Design review of a nanobody against a Mesorhizobium DUF982 protein

The target is a DUF982 domain-containing protein from an unclassified Mesorhizobium, and the sequence used may be only one domain of it. The site under review lies along its C-terminal helix, together with a few residues near the N terminus. All structures and binding outcomes here are computed predictions, and none comes from an assay.

Target sequence: MTPAIEKTTLGAIVGIGLQMPDGSPVRLVDAAKVCWVVWPACIDDQAAVYLNEAEALYDLDRQIERETE

Starting nanobody: DVQLVESGGGLVQAGGSLRVSCAASGRTSSILSMGWFRQAPGKEREFVAAIRLYTGRTYYADSVKGRFTISRDSAKNTVYLQMNSLKPEDTAVYYCAAASIYSPGDVRDPDDYDYWGQGTQVTVSS

Structure prediction before any mutation:
Amino acid sequence: MTPAIEKTTLGAIVGIGLQMPDGSPVRLVDAAKVCWVVWPACIDDQAAVYLNEAEALYDLDRQIERETE
Amino acid sequence: DVQLVESGGGLVQAGGSLRVSCAASGRTSSILSMGWFRQAPGKEREFVAAIRLYTGRTYYADSVKGRFTISRDSAKNTVYLQMNSLKPEDTAVYYCAAASIYSPGDVRDPDDYDYWGQGTQVTVSS
Repeated sequence: MTPAIEKTTLGAIVGIGLQMPDGSPVRLVDAAKVCWVVWPACIDDQAAVYLNEAEALYDLDRQIERETE
Repeated sequence: DVQLVESGGGLVQAGGSLRVSCAASGRTSSILSMGWFRQAPGKEREFVAAIRLYTGRTYYADSVKGRFTISRDSAKNTVYLQMNSLKPEDTAVYYCAAASIYSPGDVRDPDDYDYWGQGTQVTVSS
């Protein structure tokens, strides 16, 4: 179980039960916008959604650091 | 799609200092960490130092702690290894390596690195 990153769309994350980074619902007009999901190593932990790739990569790098320390 | 080029190796007397550099080019946005490994004749390749490019966390082998410092430039495309208080035991070919989002793992494990440079020779004379 390794942390992972997925590039997808806001419309797709609704289908798997995720929300906007601020917790608000995804609006239909935004469904095609790109986002990044960072999947945690522990299945019980919540995945994080980012609208900026660098922020997602920072989170991914931090999570890998914790798993390999 | 990522190329690593080491530079700065050479001959130095024991107690001296040397700085080696590794420049990454190509598709560098997928690189999460960079590290230095070394291999002396007749020995296995060993971990020296690594840095996670987004968090900035650094890692060192016990044999180099306090003597070597890994750092990166602000663009995160070049990493440096400052080697102080050099010993003859530090003589080796020094390799730069990079790990991508496709091989997230332990920065100390060479099998977790996707890209490798061709190496630069460091020779420490007594």

Numbering runs sequentially along each chain and follows no antibody scheme. Every mutation is in the binder, and each mutant is compared with the parent, the best design up to that point. The first parent is the starting nanobody, which has no reliable predicted placement on the target.

p.Leu32Gly + p.Tyr59Asp + p.Pro104Leu is predicted to be a setback. It removes a side chain from CDR1, trades a CDR2 ring for an acid and frees a proline-constrained point in CDR3. Neither parent nor mutant docks convincingly, so contacts cannot explain the difference.

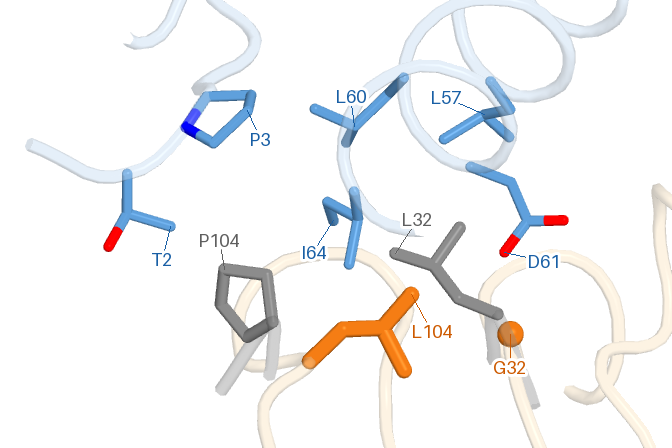
p.Pro104Leu and p.Leu32Gly near target Pro3, Leu60 and Ile64, with old side chains gray, new ones orange and target residues blue. The close-ups each come from a single predicted structure, whose polar contacts are dashed; the description keeps to bonds found in a majority of the models.

The p.Tyr54Met + p.Arg57Gly + p.Gly105Ala substitutions reduce predicted affinity. CDR2 gives up an aromatic ring and a positive charge, and CDR3 gains a methyl group. The placement remains uncertain.

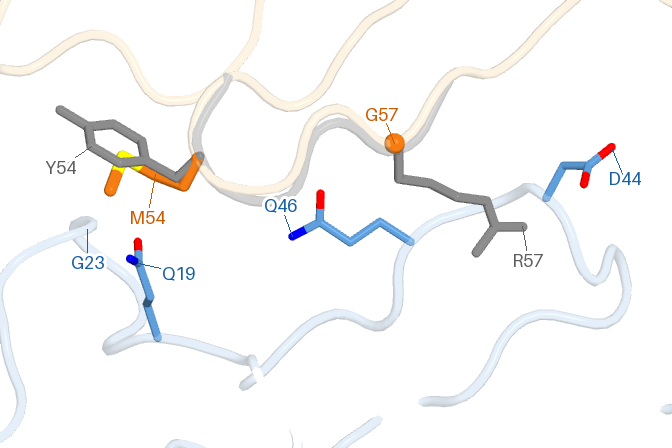
p.Tyr54Met and p.Arg57Gly with target Gln19, Asp44 and Gln46, the parent overlaid on the mutant's pose.

Modelled binding under p.Ala99Gln + p.Asp106Asn is impaired. Both mutations put amides into CDR3, one in place of an acid, but no dependable interface emerges in which to judge them.

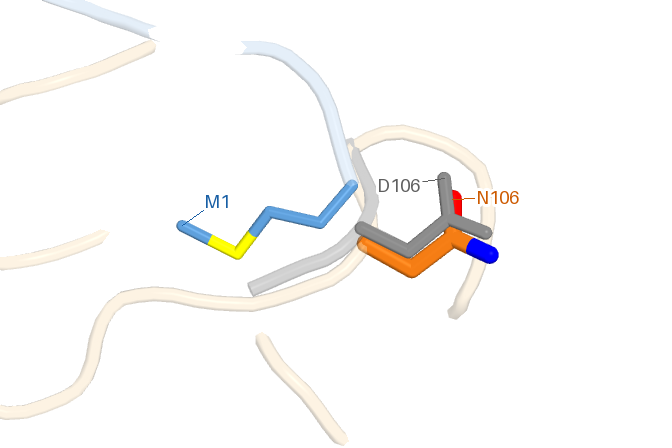
p.Asp106Asn with target Met1, the parent overlaid on the mutant's pose.

p.Arg52Phe + p.Tyr54Val is expected to be a step back. CDR2 becomes more hydrophobic and loses a positive charge, and the binder still finds no settled position.

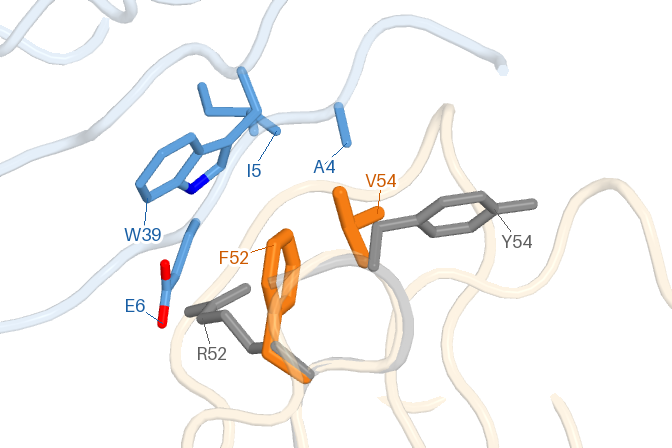
p.Arg52Phe and p.Tyr54Val with target Ile5, Glu6 and Trp39, the parent overlaid on the mutant's pose.

The p.Thr55Ile + p.Ala99Gln pair lowers computed affinity. A CDR2 hydroxyl gives way to hydrocarbon and a small CDR3 side chain grows. Without a trustworthy pose, the loss cannot be traced to either.

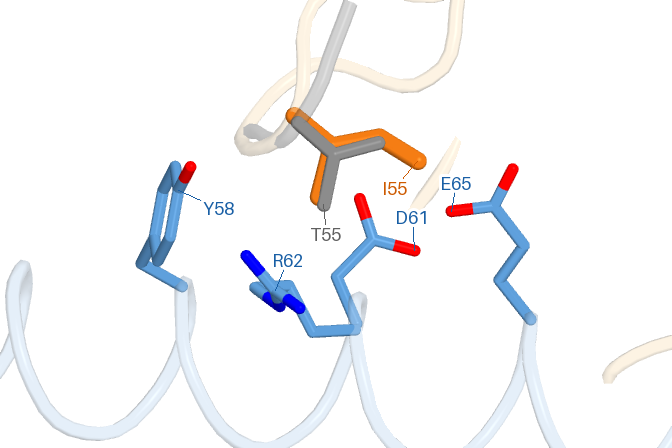
p.Thr55Ile with target Tyr58, Asp61, Arg62 and Glu65.

Predicted binding under p.Leu32Ser + p.Tyr54Lys is weaker. Polar side chains replace hydrophobic ones in CDR1 and CDR2, and the docking is again unresolved. The starting nanobody remains the parent.

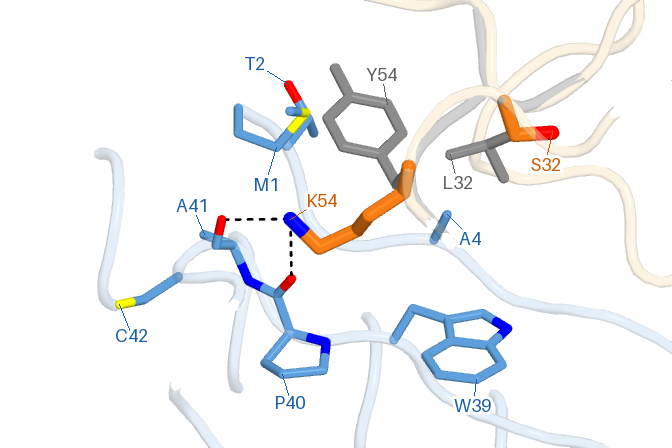
p.Tyr54Lys and p.Leu32Ser with target Met1, Trp39 and Pro40, the parent overlaid on the mutant's pose.

p.Thr55Ile + p.Asp112Asn + p.Asp114Ala is predicted to be an improvement, and becomes the parent. The binder now takes a defined position on the helix. Its Ile55 rests against target Tyr58, Asp61, Arg62 and Glu65, with a backbone hydrogen bond to Asp61. Isoleucine can cover both a ring and the carbon stems of charged side chains. The new CDR3 residues make no lasting contact, but removing two acids may ease the approach to an acidic target. Since p.Thr55Ile also appeared in a losing pair, it cannot take the credit alone.

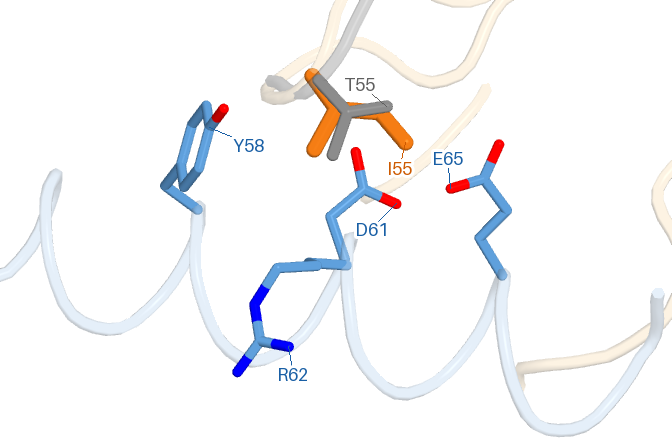
p.Thr55Ile against target Tyr58, Asp61, Arg62 and Glu65.

The p.Ile101Phe substitution reduces predicted affinity. In the parent, CDR3 Ile101 sits against target Ile5 and Leu60, where the N-terminal strand meets the helix. With phenylalanine the pose becomes uncertain. Both side chains are hydrophobic, so the ring's size or shape is the probable difficulty.

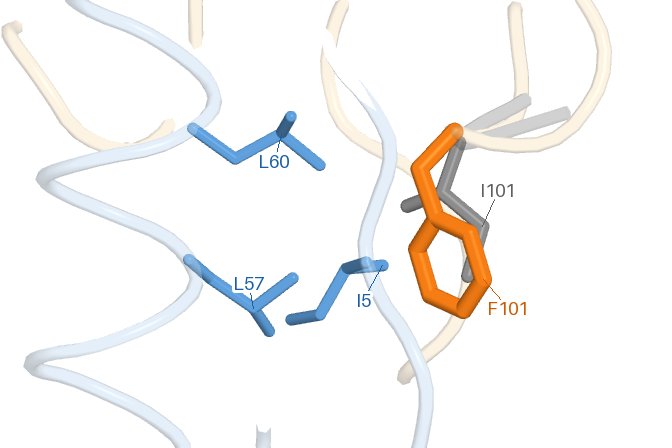
p.Ile101Phe with target Ile5, Leu57 and Leu60.

Modelled binding under p.Arg52Asn + p.Tyr54Ser + p.Ile55Asn is severely impaired, and the defined pose disappears. In the parent, binder Arg52 forms a salt bridge with target Asp61, hydrogen-bonds to Thr68 and lies along Ile64 and Glu65. Binder Tyr54 covers target Leu57 and Tyr58, and its backbone bonds to Asp61. Small polar residues here and at binder position 55 presumably supply neither the charge nor the buried surface, though the individual costs are unknown.

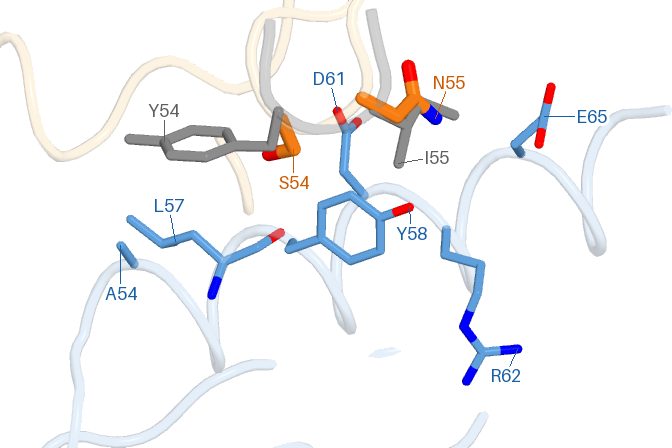
p.Ile55Asn and p.Tyr54Ser overlaid on the parent's pose, with target Leu57, Tyr58 and Asp61.

p.Tyr54Leu + p.Asp106Glu is expected to be a major setback, with no reliable pose left. Leucine may be too small to replace the binder's ring against target Leu57 and Tyr58. Binder Asp106 only grazes target Thr68, and glutamate could carry its charge closer to the acidic C terminus. Either mutation could be responsible.

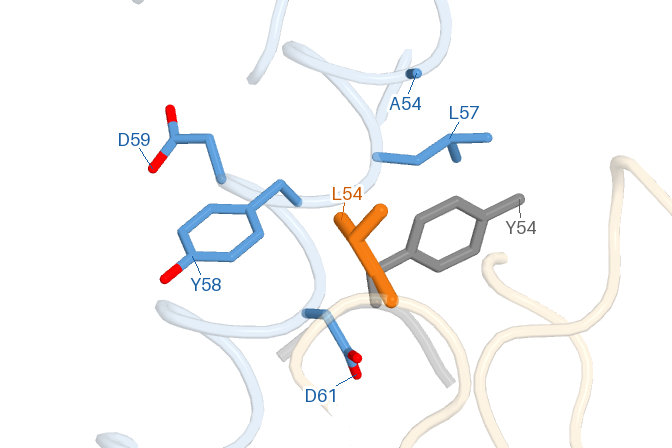
p.Tyr54Leu overlaid on the parent's pose, with target Leu57, Tyr58 and Asp61.

The p.Asp106Gln substitution is neutral with respect to predicted affinity. Binder Gln106 reaches target Thr68 and hydrogen-bonds to its backbone, while binder Arg57 gains packing against target Glu65. These extra contacts bring no clear benefit, perhaps because ordering a long, flexible side chain has its own cost. The parent is retained.

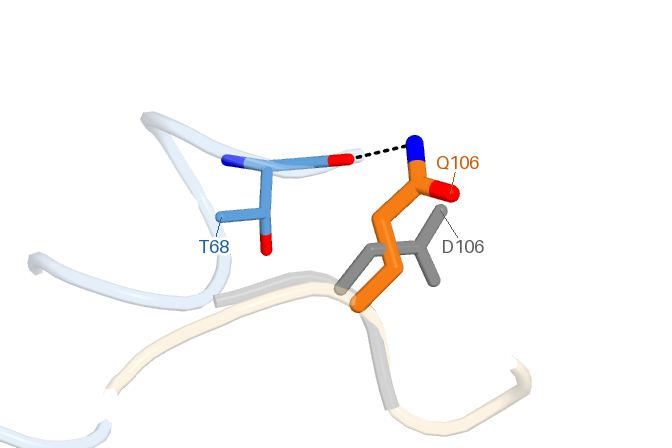
p.Asp106Gln beside target Thr68.

Computed binding under p.Ile55Asp + p.Arg57Ala is greatly impaired, and the binder loses its placement. Aspartate puts a negative charge where binder Ile55 lay against target Asp61 and Glu65, and alanine removes the salt bridge from binder Arg57 to Glu65. Both changes plausibly make CDR2 a poorer match for this acidic face.

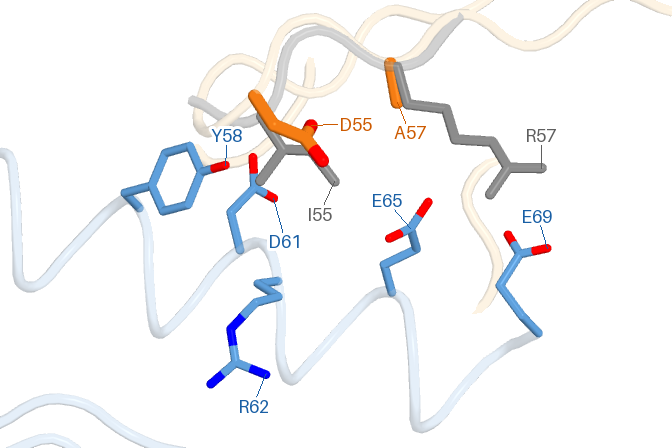
p.Ile55Asp and p.Arg57Ala overlaid on the parent's pose, with target Asp61, Glu65 and Glu69.

p.Arg52Leu + p.Ile55Ser is predicted to be a large setback, again without a settled pose. Leucine cannot reproduce the arginine's salt bridge to target Asp61 or its hydrogen bond to Thr68, and serine offers little surface to target Tyr58 and Arg62. The two losses cannot be separated.

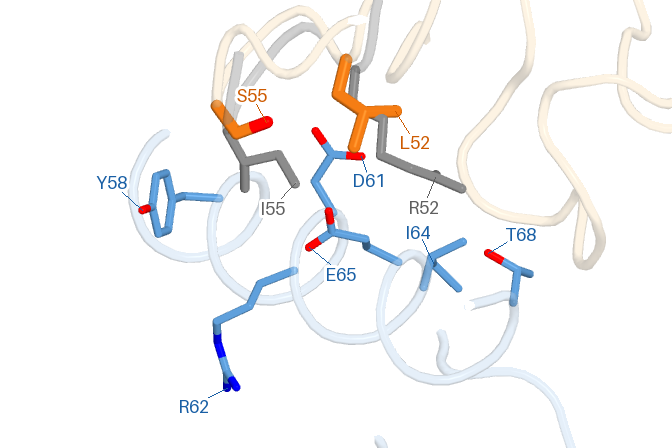
p.Arg52Leu and p.Ile55Ser overlaid on the parent's pose, with target Tyr58, Asp61 and Thr68.

The p.Val107Thr substitution enhances predicted affinity and is carried forward. CDR3 Val107 had no persistent contact, whereas threonine touches target Glu69 and hydrogen-bonds to it through both side chain and backbone. The two residues are similar in shape, so the hydroxyl is the likely source of this gain. The new arrangement also leaves binder Asp106 close to the like charge of target Glu69.

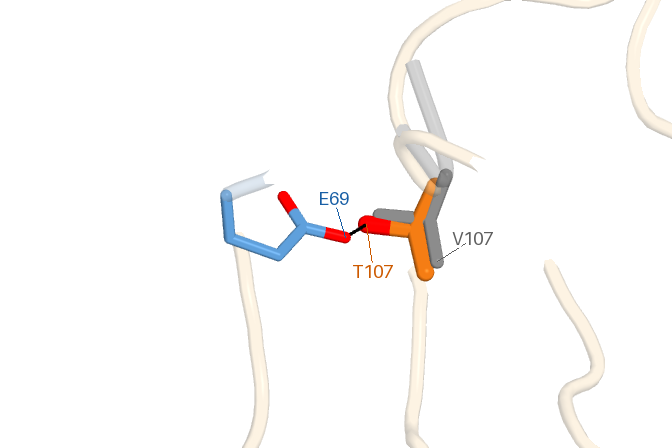
p.Val107Thr beside target Glu69.

Modelled binding under p.Ser29Lys + p.Ile55Arg + p.Ile101Met is much weaker, and the pose is no longer dependable. CDR1 Ser29 only brushed target Glu53 and Leu57, but the two isoleucines provided packing, one around target Tyr58 and the other on Leu60. Their longer, more flexible replacements may fit less well, and the new arginine could meet repulsion from target Arg62. Adding positive charge is evidently not sufficient.

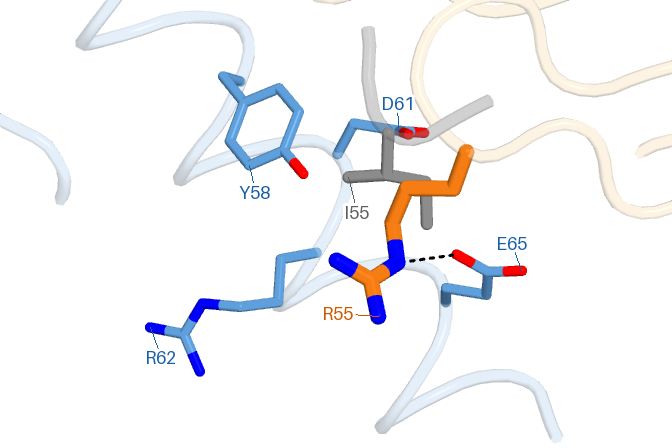
p.Ile55Arg with target Tyr58, Asp61, Arg62 and Glu65.

p.Ala99Gln + p.Asp106Asn, made on the current parent, is predicted to be an improvement and is kept. Binder Asn106 removes the charge conflict with target Glu69 and hydrogen-bonds to it instead. It also packs against target Thr68, with hydrogen bonds involving the backbone of each residue. Binder position 99 stays out of contact, which points to the asparagine without proving its role. The same pair fared worse in the starting nanobody, so its value seems to depend on an established pose.

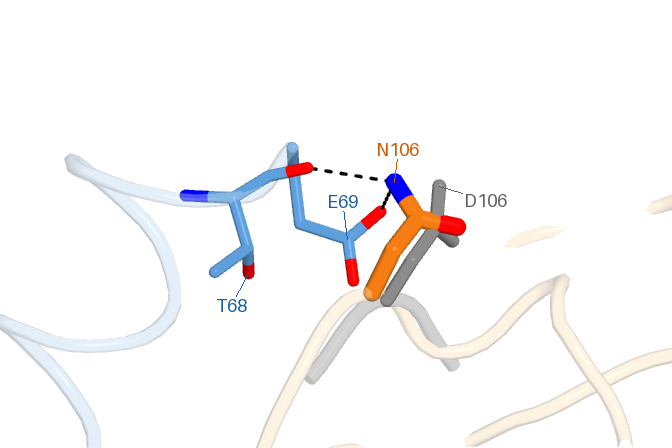
p.Asp106Asn with target Thr68 and Glu69.

The p.Ser33Ala + p.Asp109Asn substitutions raise computed affinity, giving a new parent. Neither position, in CDR1 and CDR3 respectively, holds a contact before or after. Binder Arg52 even loses its hydrogen bond to target Thr68, and binder Pro104 its contact with target Thr2. The contacts do not explain the gain, though shedding another acid may help.

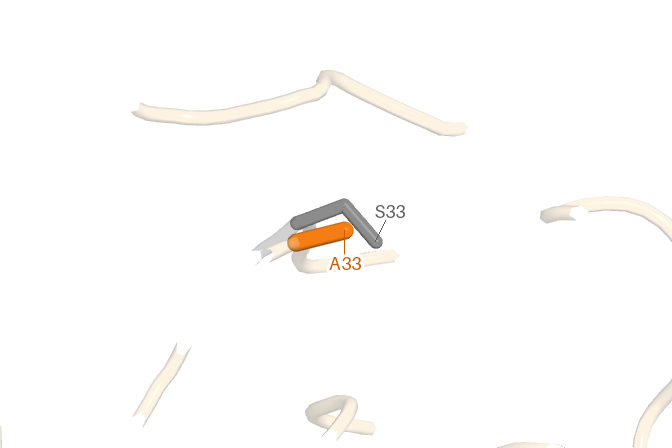
p.Ser33Ala, with no target residue near enough to draw.

Predicted binding under p.Ile101Pro + p.Asn106Asp is impaired. Binder Pro101 keeps the isoleucine's contact with target Leu57 but loses Ile5, which binder Tyr102 now touches. Aspartate gives up the asparagine's hydrogen bonds to target Thr68 and Glu69 and restores the charge conflict. Both changes may contribute, and the parent stands.

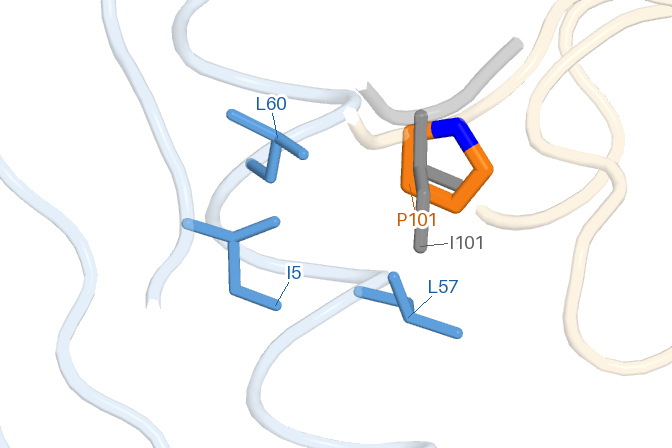
p.Ile101Pro with target Ile5, Leu57 and Leu60.

The best design overall carries p.Ser33Ala + p.Thr55Ile + p.Ala99Gln + p.Asp106Asn + p.Val107Thr + p.Asp109Asn + p.Asp112Asn + p.Asp114Ala. It is predicted to bind far better than the start, although confidence in its interface is only moderate.

Final nanobody: DVQLVESGGGLVQAGGSLRVSCAASGRTSSILAMGWFRQAPGKEREFVAAIRLYIGRTYYADSVKGRFTISRDSAKNTVYLQMNSLKPEDTAVYYCAAQSIYSPGNTRNPDNYAYWGQGTQVTVSS

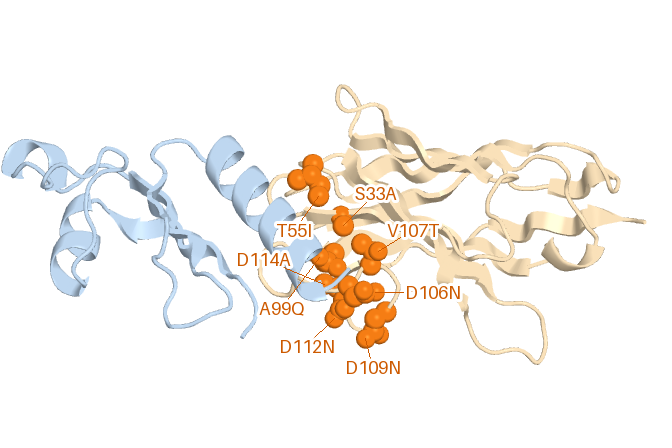
The final complex, with the target pale blue, the binder pale orange and side chains changed from the start as orange spheres.

The predictions favor a binder that covers the helix's hydrophobic surface while pairing with its acids. CDR2 carries the core. Binder Tyr54 and Ile55 supply an aromatic ring and a branched hydrophobe around target Leu57, Tyr58 and Arg62, and both bond through their backbones to Asp61. Binder Arg52 pairs with target Asp61 and Glu69, and binder Arg57 with Glu65. These CDR2 preferences rest on combined mutations. Further packing comes from binder Leu32 on target Leu60, Tyr59 on target Glu69 and Pro104 on target Ile64.

In CDR3, the predictions favor isoleucine at binder position 101, against target Ile5 and Leu57, and compact, neutral hydrogen-bonding residues, Asn106 and Thr107, facing target Thr68 and Glu69. Fewer acids elsewhere in that loop also accompany the gains. They disfavor phenylalanine at binder position 101, an acid at 106, and combinations that remove the CDR2 arginines, shrink Tyr54 or put a polar or charged side chain in place of Ile55.